# Residue swaps in a nanobody directed at the LeuA allosteric domain

The target was the 2-isopropylmalate synthase LeuA allosteric (dimerisation) domain-containing protein from Candidatus Buchananbacteria.

Target sequence: MTQVSLIKMKAEETLPAPKGERFVVHLWPDQKSGHGGEGSSLIDALDACLKRMLNSLKLGEFNGQTSISAWRFLPGSDTDEKLRHRIWVEVTFKGARKCFDGSGETELMAVFAALSVCYRTLFNIELVRVQ

Starting nanobody, numbered sequentially along the chain: QVQLVESGGGSVQAGGSLRLSCAASGKTSRIAIYGWFRQAPGKEREGVAALLTGVGRTYYADSVKGRFTVSLDNAKNTVYLQMNSLKPEDTALYYCAASGRLYGDLLDEKDYKYWGQGTQVTVSA

A model of the two together, with the target as the first chain:
């Protein structure tokens, strides 16, 4: 089990641009290093950002083995604010389709939760937020 | 918690059909996936079919594709397994299962938290 700690995670939605990239995600594994990723959706931006960060940490050997093939936000918890947002994600891995879900207080946290299960399951990499 | 109760098992000749039912109760709004599993005598339990509640997508083991159909009646919180063109090798104890989370594979029994008691299906040659 390889563990990757994150001390900060942030997302921004930008105004429409000619390239259609509307989301930027930033991840900080430590105080001095930040990684950015962009995409037309929040999960595509996080996926891009995670892959760049993992390359920098010399853990990117598996990056070409996954792609986001589908996703949809679903109704989250009505009673638990920490699970208000929920996402379903389909990942293509070595030609097979694998499904994950995640929930969180924000959309970014829900997407992060889903991809955390994905990386732990497929690559034995545990993504841990330091709070 | 979630409780699952199967029904509809029985005996049928090869080529016949059966419909299994799984009545779910409790905190069913938190279920992300229903699965059907089966265990033949002397064999390990295997996944047969799964249904993702949020997006309605279904998945089947290769051995039952085109013959079995999984469906959900949300109003009744009941999951069905329609089994057509039954073969003697379909003889097994059939289990309904559910999980609140998705862990990648949809027919892996270790990813399911809630289980029914099972209903016997016997297919005669």
């Amino acid at each position: 089990m390889t563990q990757v700690s994150l001390i900060k995670m942030k997302a921004e939605e930008t105004l429409p641009a000619p390239k259609g990239e509307r989301f930027v995600v930033h991840l900080w594994p430590d105080q001095k290093s930040g990684h950015g990723g962009e995409g037309s959706s929040l999960i595509d931006a996080l996926d891009a950002c995670l892959k760049r960060m993992l390359n920098s940490l010399k853990l990117g050997e598996f990056n070409g083995q996954t792609s986001i093939s589908a996703w949809r936000f679903l109704p989250g918890s009505d009673t638990d604010e920490k699970l208000r947002h929920r996402i379903w994600v389909e990942v293509t891995f070595k030609g097979a389709r694998k499904c994950f879900d995640g929930s969180g207080e924000t959309e970014l946290m829900a997407v992060f939760a889903a991809l955390s299960v994905c990386y732990r399951t497929l690559f034995n990499i545990e993504l841990v937020r330091v709070q | 918690q979630v409780q699952l109760v199967e029904s509809g098992g029985g005996s049928v000749q090869a080529g016949g059909s059966l419909r299994l039912s799984c009545a779910a109760s409790g905190k069913t709004s938190r279920i992300a996936i229903y699965g059907w599993f089966r265990q033949a005598p002397g064999k390990e339990r295997e996944g047969v079919a799964a249904l993702l509640t949020g997006v309605g997508r279904t998945y089947y083991a290769d051995s039952v594709k085109g013959r079995f159909t999984v469906s959900l009646d949300n109003a009744k919180n009941t999951v069905y397994l329609q089994m057509n063109s039954l073969k003697p090798e379909d003889t097994a104890l059939y289990y309904c299962a559910a999980s609140g989370r998705l862990y990648g594979d949809l027919l892996d029994e270790k990813d399911y938290k809630y289980w029914g008691q099972g209903t016997q299906v016997t297919v005669s040659a």

All structures were computed, and every effect came from comparing predicted interfaces rather than from measurement.

## CDR3 and the neighbouring CDR2 contacts

The first candidate carried D111N, which removed a negative charge from a CDR3 residue that had no persistent contact with the target. The variant was predicted to bind better than the starting design and became the incumbent, the design on which further swaps were made. Asn111 also made no lasting contact, but binder Tyr103 now rested against target Val117, so the benefit may have come indirectly through the loop's conformation.

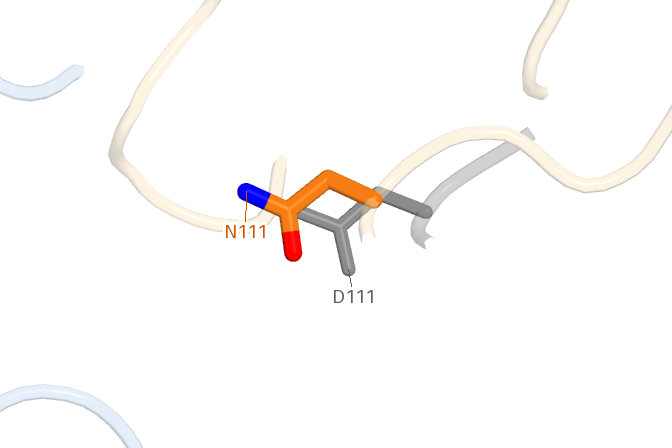
The D111N swap, with the old side chain gray and the new one orange; target residues, blue in other close-ups, were too distant to draw. Throughout, dashed lines are the polar contacts of just the one model drawn; only those that persist from model to model count as bonds in the text.

L52D/G54S/R101K altered two loops. In CDR2, Leu52 had leaned on target Trp88 and Gly54 had grazed target Leu74. In CDR3, Arg101 had lain against target Asp101, forming a salt bridge and a hydrogen bond to its backbone. The modelled interface was far less stable, and the swaps were dropped. The variant could not be placed reliably. A carboxylate beside the tryptophan ring or the loss of arginine's branched hydrogen-bonding group could have been responsible, but the effects were not separable.

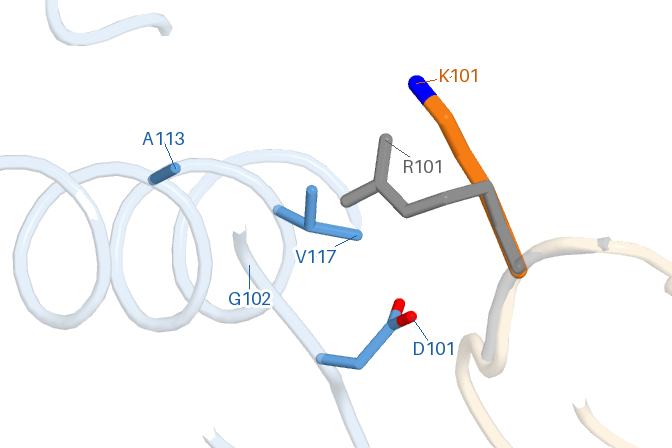
R101K, with the variant laid onto the incumbent's pose beside target Asp101, Gly102, Ala113 and Val117.

G104P replaced a CDR3 glycine whose backbone had hydrogen-bonded to that of target Cys99. With it in place, predicted binding was far weaker than for the incumbent, which was retained. No dependable binding geometry emerged. Proline lacks an amide hydrogen and restricts the backbone, either of which could have prevented pairing with the target strand.

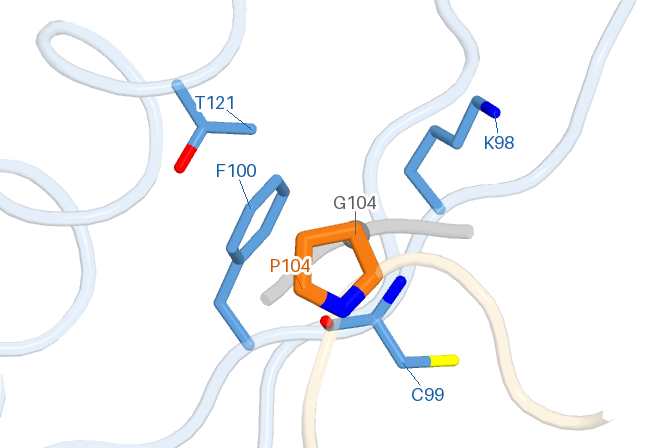
G104P beside target Lys98, Cys99, Phe100 and Thr121.

G54S/R57N/L102H combined the swap near target Leu74 with two others. Arg57 in CDR2 had contacted target Trp88 and formed a salt bridge with Glu90. Leu102 in CDR3 had covered target Cys99, Phe100 and Asp101, hydrogen-bonding to Asp101 through its own backbone. Judged against the incumbent, the variant's computed hold was far looser, and it was discarded. Its position on the target was uncertain. Loss of the charge pair and a more polar residue at position 102 were both plausible causes.

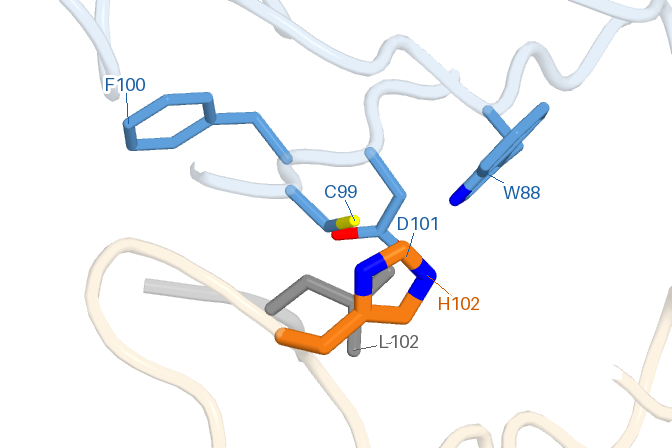
L102H, with the variant superposed on the incumbent's pose near target Trp88, Cys99, Phe100 and Asp101.

R101I changed only the binder arginine that had engaged both the side chain and backbone of target Asp101. The prediction marked it as strongly affinity-reducing, and Arg101 was kept. The nanobody adopted a different pose, with Ile101 against target Val24, Gly36, Gly37 and Glu38. An isoleucine side chain offers neither charge nor hydrogen bonds, which suggested that arginine's polar contacts had helped fix CDR3 at its original site.

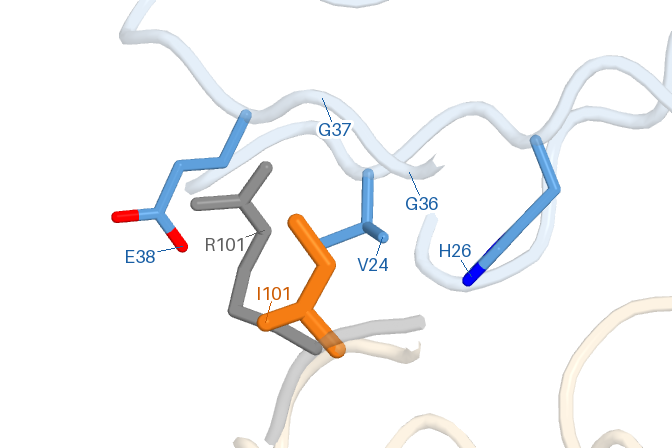
R101I, with the incumbent laid onto the variant's pose near target Val24, His26, Gly36, Gly37 and Glu38.

L106K put a charged side chain in place of the CDR3 leucine that had touched target Cys99. This variant was expected to bind far worse and was not kept. The prediction settled on no clear arrangement. Lysine probably suited the nonpolar cysteine contact poorly, and nearby target Arg97 and Lys98 may have repelled it.

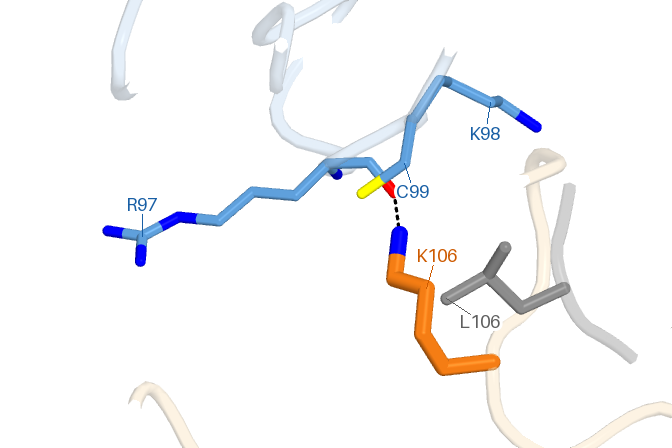
L106K beside target Arg97, Lys98 and Cys99.

R101K/D105E/L106K changed three CDR3 residues: Arg101 and Asp105 had formed salt bridges with target Asp101 and Lys98, respectively, and Leu106 had met target Cys99. The resulting interface was predicted to be much less stable, so the incumbent stood. No contacts could be assigned with confidence. Because L106K alone had produced a large loss, this candidate revealed little about the two charge-preserving swaps.

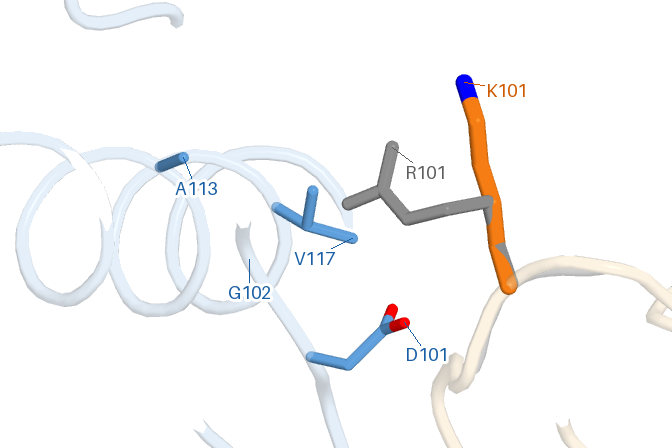
R101K, with the variant placed in the incumbent's pose near target Asp101, Gly102, Ala113 and Val117.

## The surfaces around target Trp88 and Val117, and CDR1

L52F enlarged the CDR2 residue that had rested on target Trp88. With phenylalanine there, modelled binding was much weaker than for the incumbent, and the swap was rejected. The complex had no well-defined pose. Although aromatic rings can stack favorably, the space beside this tryptophan may have been too tight for a rigid ring.

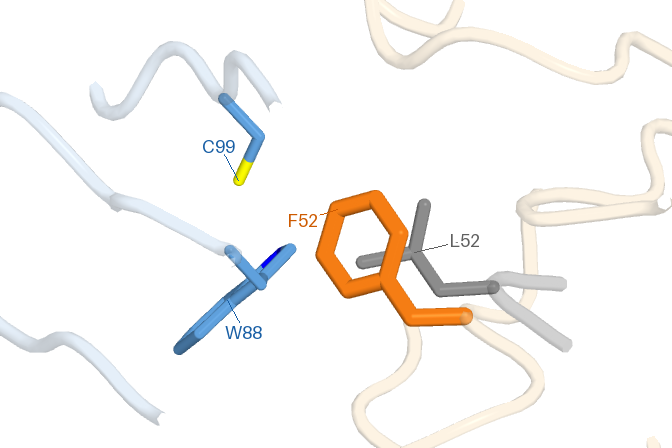
L52F beside target Trp88 and Cys99.

I33V/L52I/Y103L spanned all three loops. Ile33 in CDR1 had made no regular target contact, Leu52 had met target Trp88, and Tyr103 in CDR3 had met target Val117. The variant's predicted hold was firmer than the incumbent's, and all three swaps were carried forward.

Val33 still lacked a stable contact, Ile52 reached target Cys99 as well as Trp88, and Leu103 only brushed target Cys99, Phe100, Val117 and Thr121. Binder Tyr59 gained contacts with target Arg97 and Cys99, and binder Leu102 with Trp88. The smaller or reshaped side chains may have let the loops settle closer, although this candidate did not isolate any one swap.

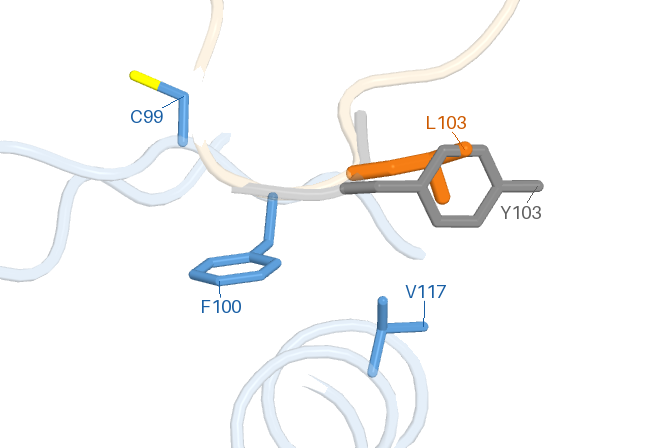
Y103L beside target Cys99, Phe100 and Val117.

V33I restored the original CDR1 residue at a position with no sustained target contact. It was computed to be affinity-reducing, so Val33 stayed. Isoleucine made no such contact either, and the contacts therefore did not explain the loss. The reversal did indicate that valine contributed in this background, perhaps through packing within the nanobody.

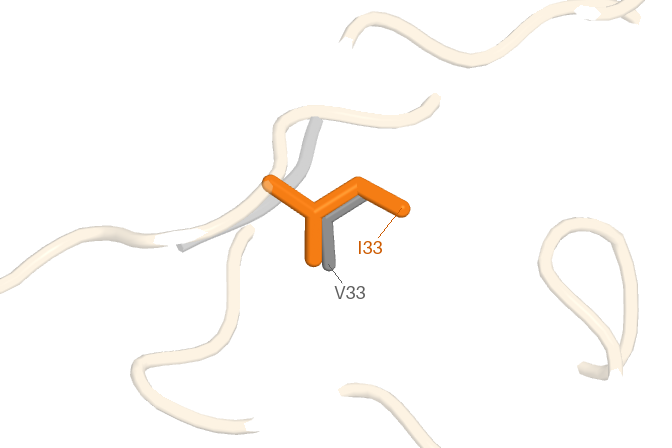
V33I, with no target residue near enough to be drawn.

## CDR3 along the target strand from Lys98 to Asp101

V55N/L103F/G104V replaced CDR2 Val55, which had lain against target Arg72 and Trp88, together with the lightly contacting Leu103 and the Gly104 that had paired with the backbone of target Cys99. The variant was predicted to bind far worse and was set aside. Its placement was unresolved. Greater polarity at position 55, bulk at 103 or branching at 104 could each have disturbed the fit.

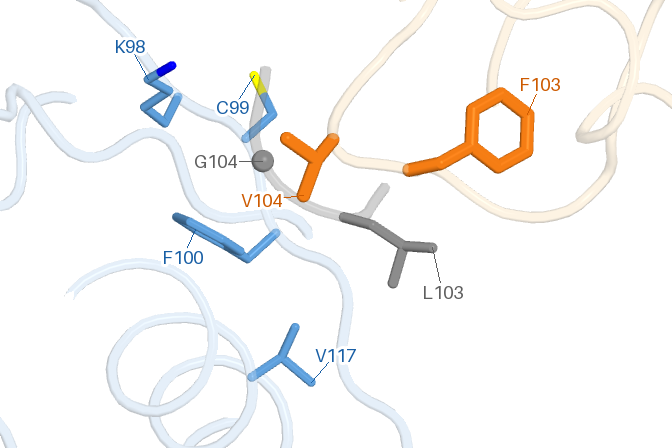
G104V and L103F near target Lys98, Cys99, Phe100 and Val117.

L102I moved the branch point of a side chain that had contacted target Trp88, Cys99, Phe100 and Asp101. The computed interface was far less stable afterwards, and Leu102 was retained. Ile102 preserved the contacts from Cys99 to Asp101, including the backbone hydrogen bonds, but no longer reached Trp88. That loss alone may not account for so large an effect; branching next to the backbone could also have strained the fit against the strand.

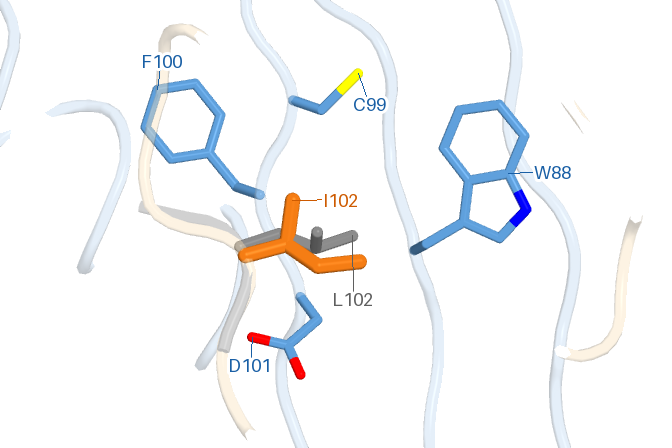
L102I among target Trp88, Cys99, Phe100 and Asp101.

G104K added a long, charged side chain where glycine had hydrogen-bonded to target Cys99. With lysine in place, expected binding was far weaker than for the incumbent, which remained unchanged. No trustworthy pose was obtained. Unlike proline, lysine keeps its amide hydrogen, so the shared explanation was more likely a need for glycine's small size or backbone freedom.

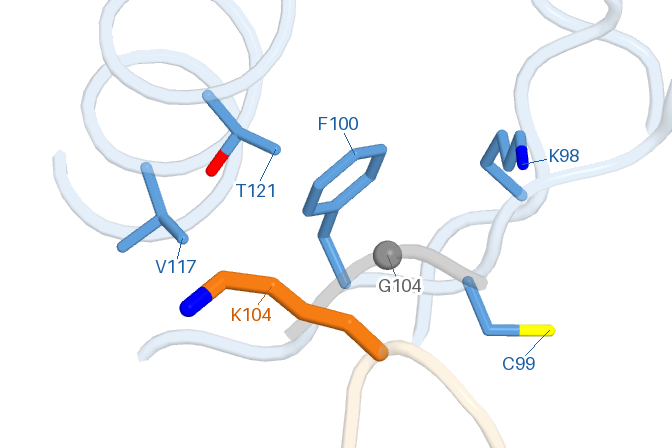
G104K near target Lys98, Cys99, Phe100, Val117 and Thr121.

L106V shortened the binder leucine that had contacted target Cys99. Relative to the incumbent, the modelled hold was firmer, and this variant took its place. Val106 still touched Cys99, so the contacts gave no clear reason for the gain. Together with the lysine result, it suggested a preference for a compact nonpolar side chain.

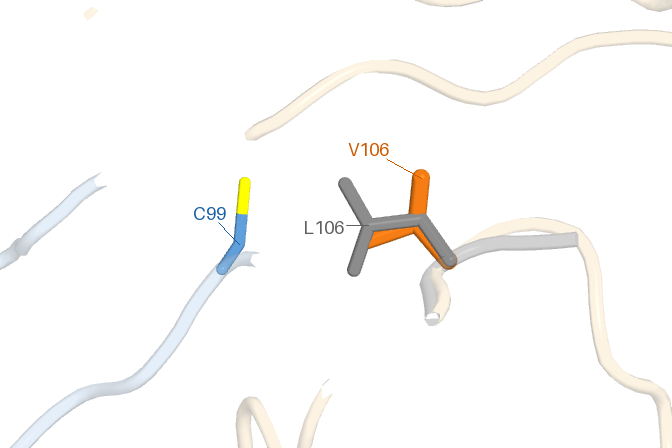
L106V beside target Cys99.

D105Q neutralised the CDR3 aspartate that had formed a salt bridge with target Lys98. The swap was predicted to be affinity-reducing, and Asp105 was kept. Gln105 made a hydrogen bond to Lys98 instead, while binder Val55 lost a contact with target Leu74. The neutral hydrogen bond probably replaced only part of the attraction between the charges.

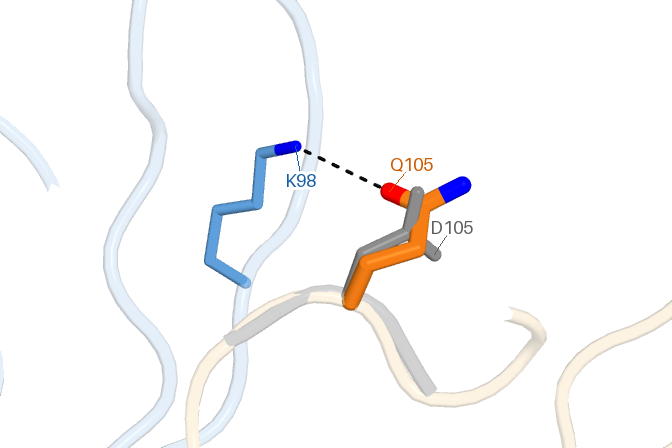
D105Q beside target Lys98.

## The interface as a whole

The best design overall carried I33V/L52I/Y103L/L106V/D111N. It was predicted to bind far better than the starting nanobody, and its interface was modelled with confidence.

Final sequence: QVQLVESGGGSVQAGGSLRLSCAASGKTSRIAVYGWFRQAPGKEREGVAALITGVGRTYYADSVKGRFTVSLDNAKNTVYLQMNSLKPEDTALYYCAASGRLLGDVLDEKNYKYWGQGTQVTVSA

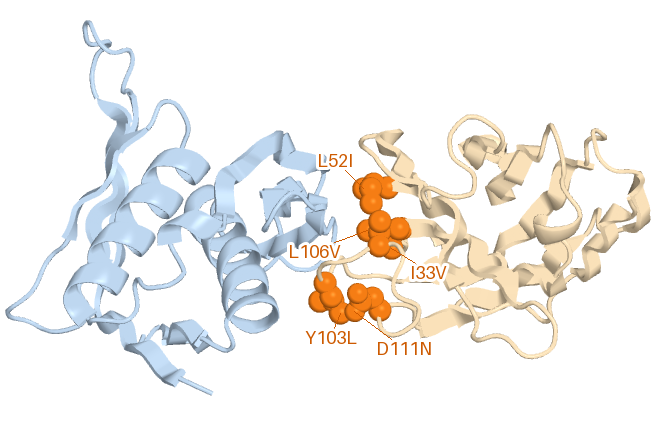
The final complex, with the target pale blue, the binder pale orange and side chains that differ from the start as orange spheres.

The predictions favored a CDR3 running along the target strand from Lys98 to Asp101, with complementary charges at both ends: binder Arg101 for target Asp101, and binder Asp105 for target Lys98. Between them, binder Leu102 and Gly104 supplied backbone hydrogen bonds, with leucine preferred even over its isomer and glycine over each replacement tried. A small hydrophobic residue at binder position 106 suited target Cys99.

In CDR2, the favored design placed aliphatic Ile52 and Val55 against target Trp88. Binder Arg57 formed a salt bridge and Tyr59 a hydrogen bond with target Glu90, although neither was tested alone. Away from direct contact, the predictions preferred binder Val33 and Asn111, while Leu103 was accepted only as part of a group.

The predictions argued against removing the charge at binder position 101 or 105, replacing Gly104, branching position 102 next to the backbone, and placing an aromatic ring at 52 or a positive charge at 106. They favored modest adjustments of nonpolar shape around intact salt bridges and backbone pairing.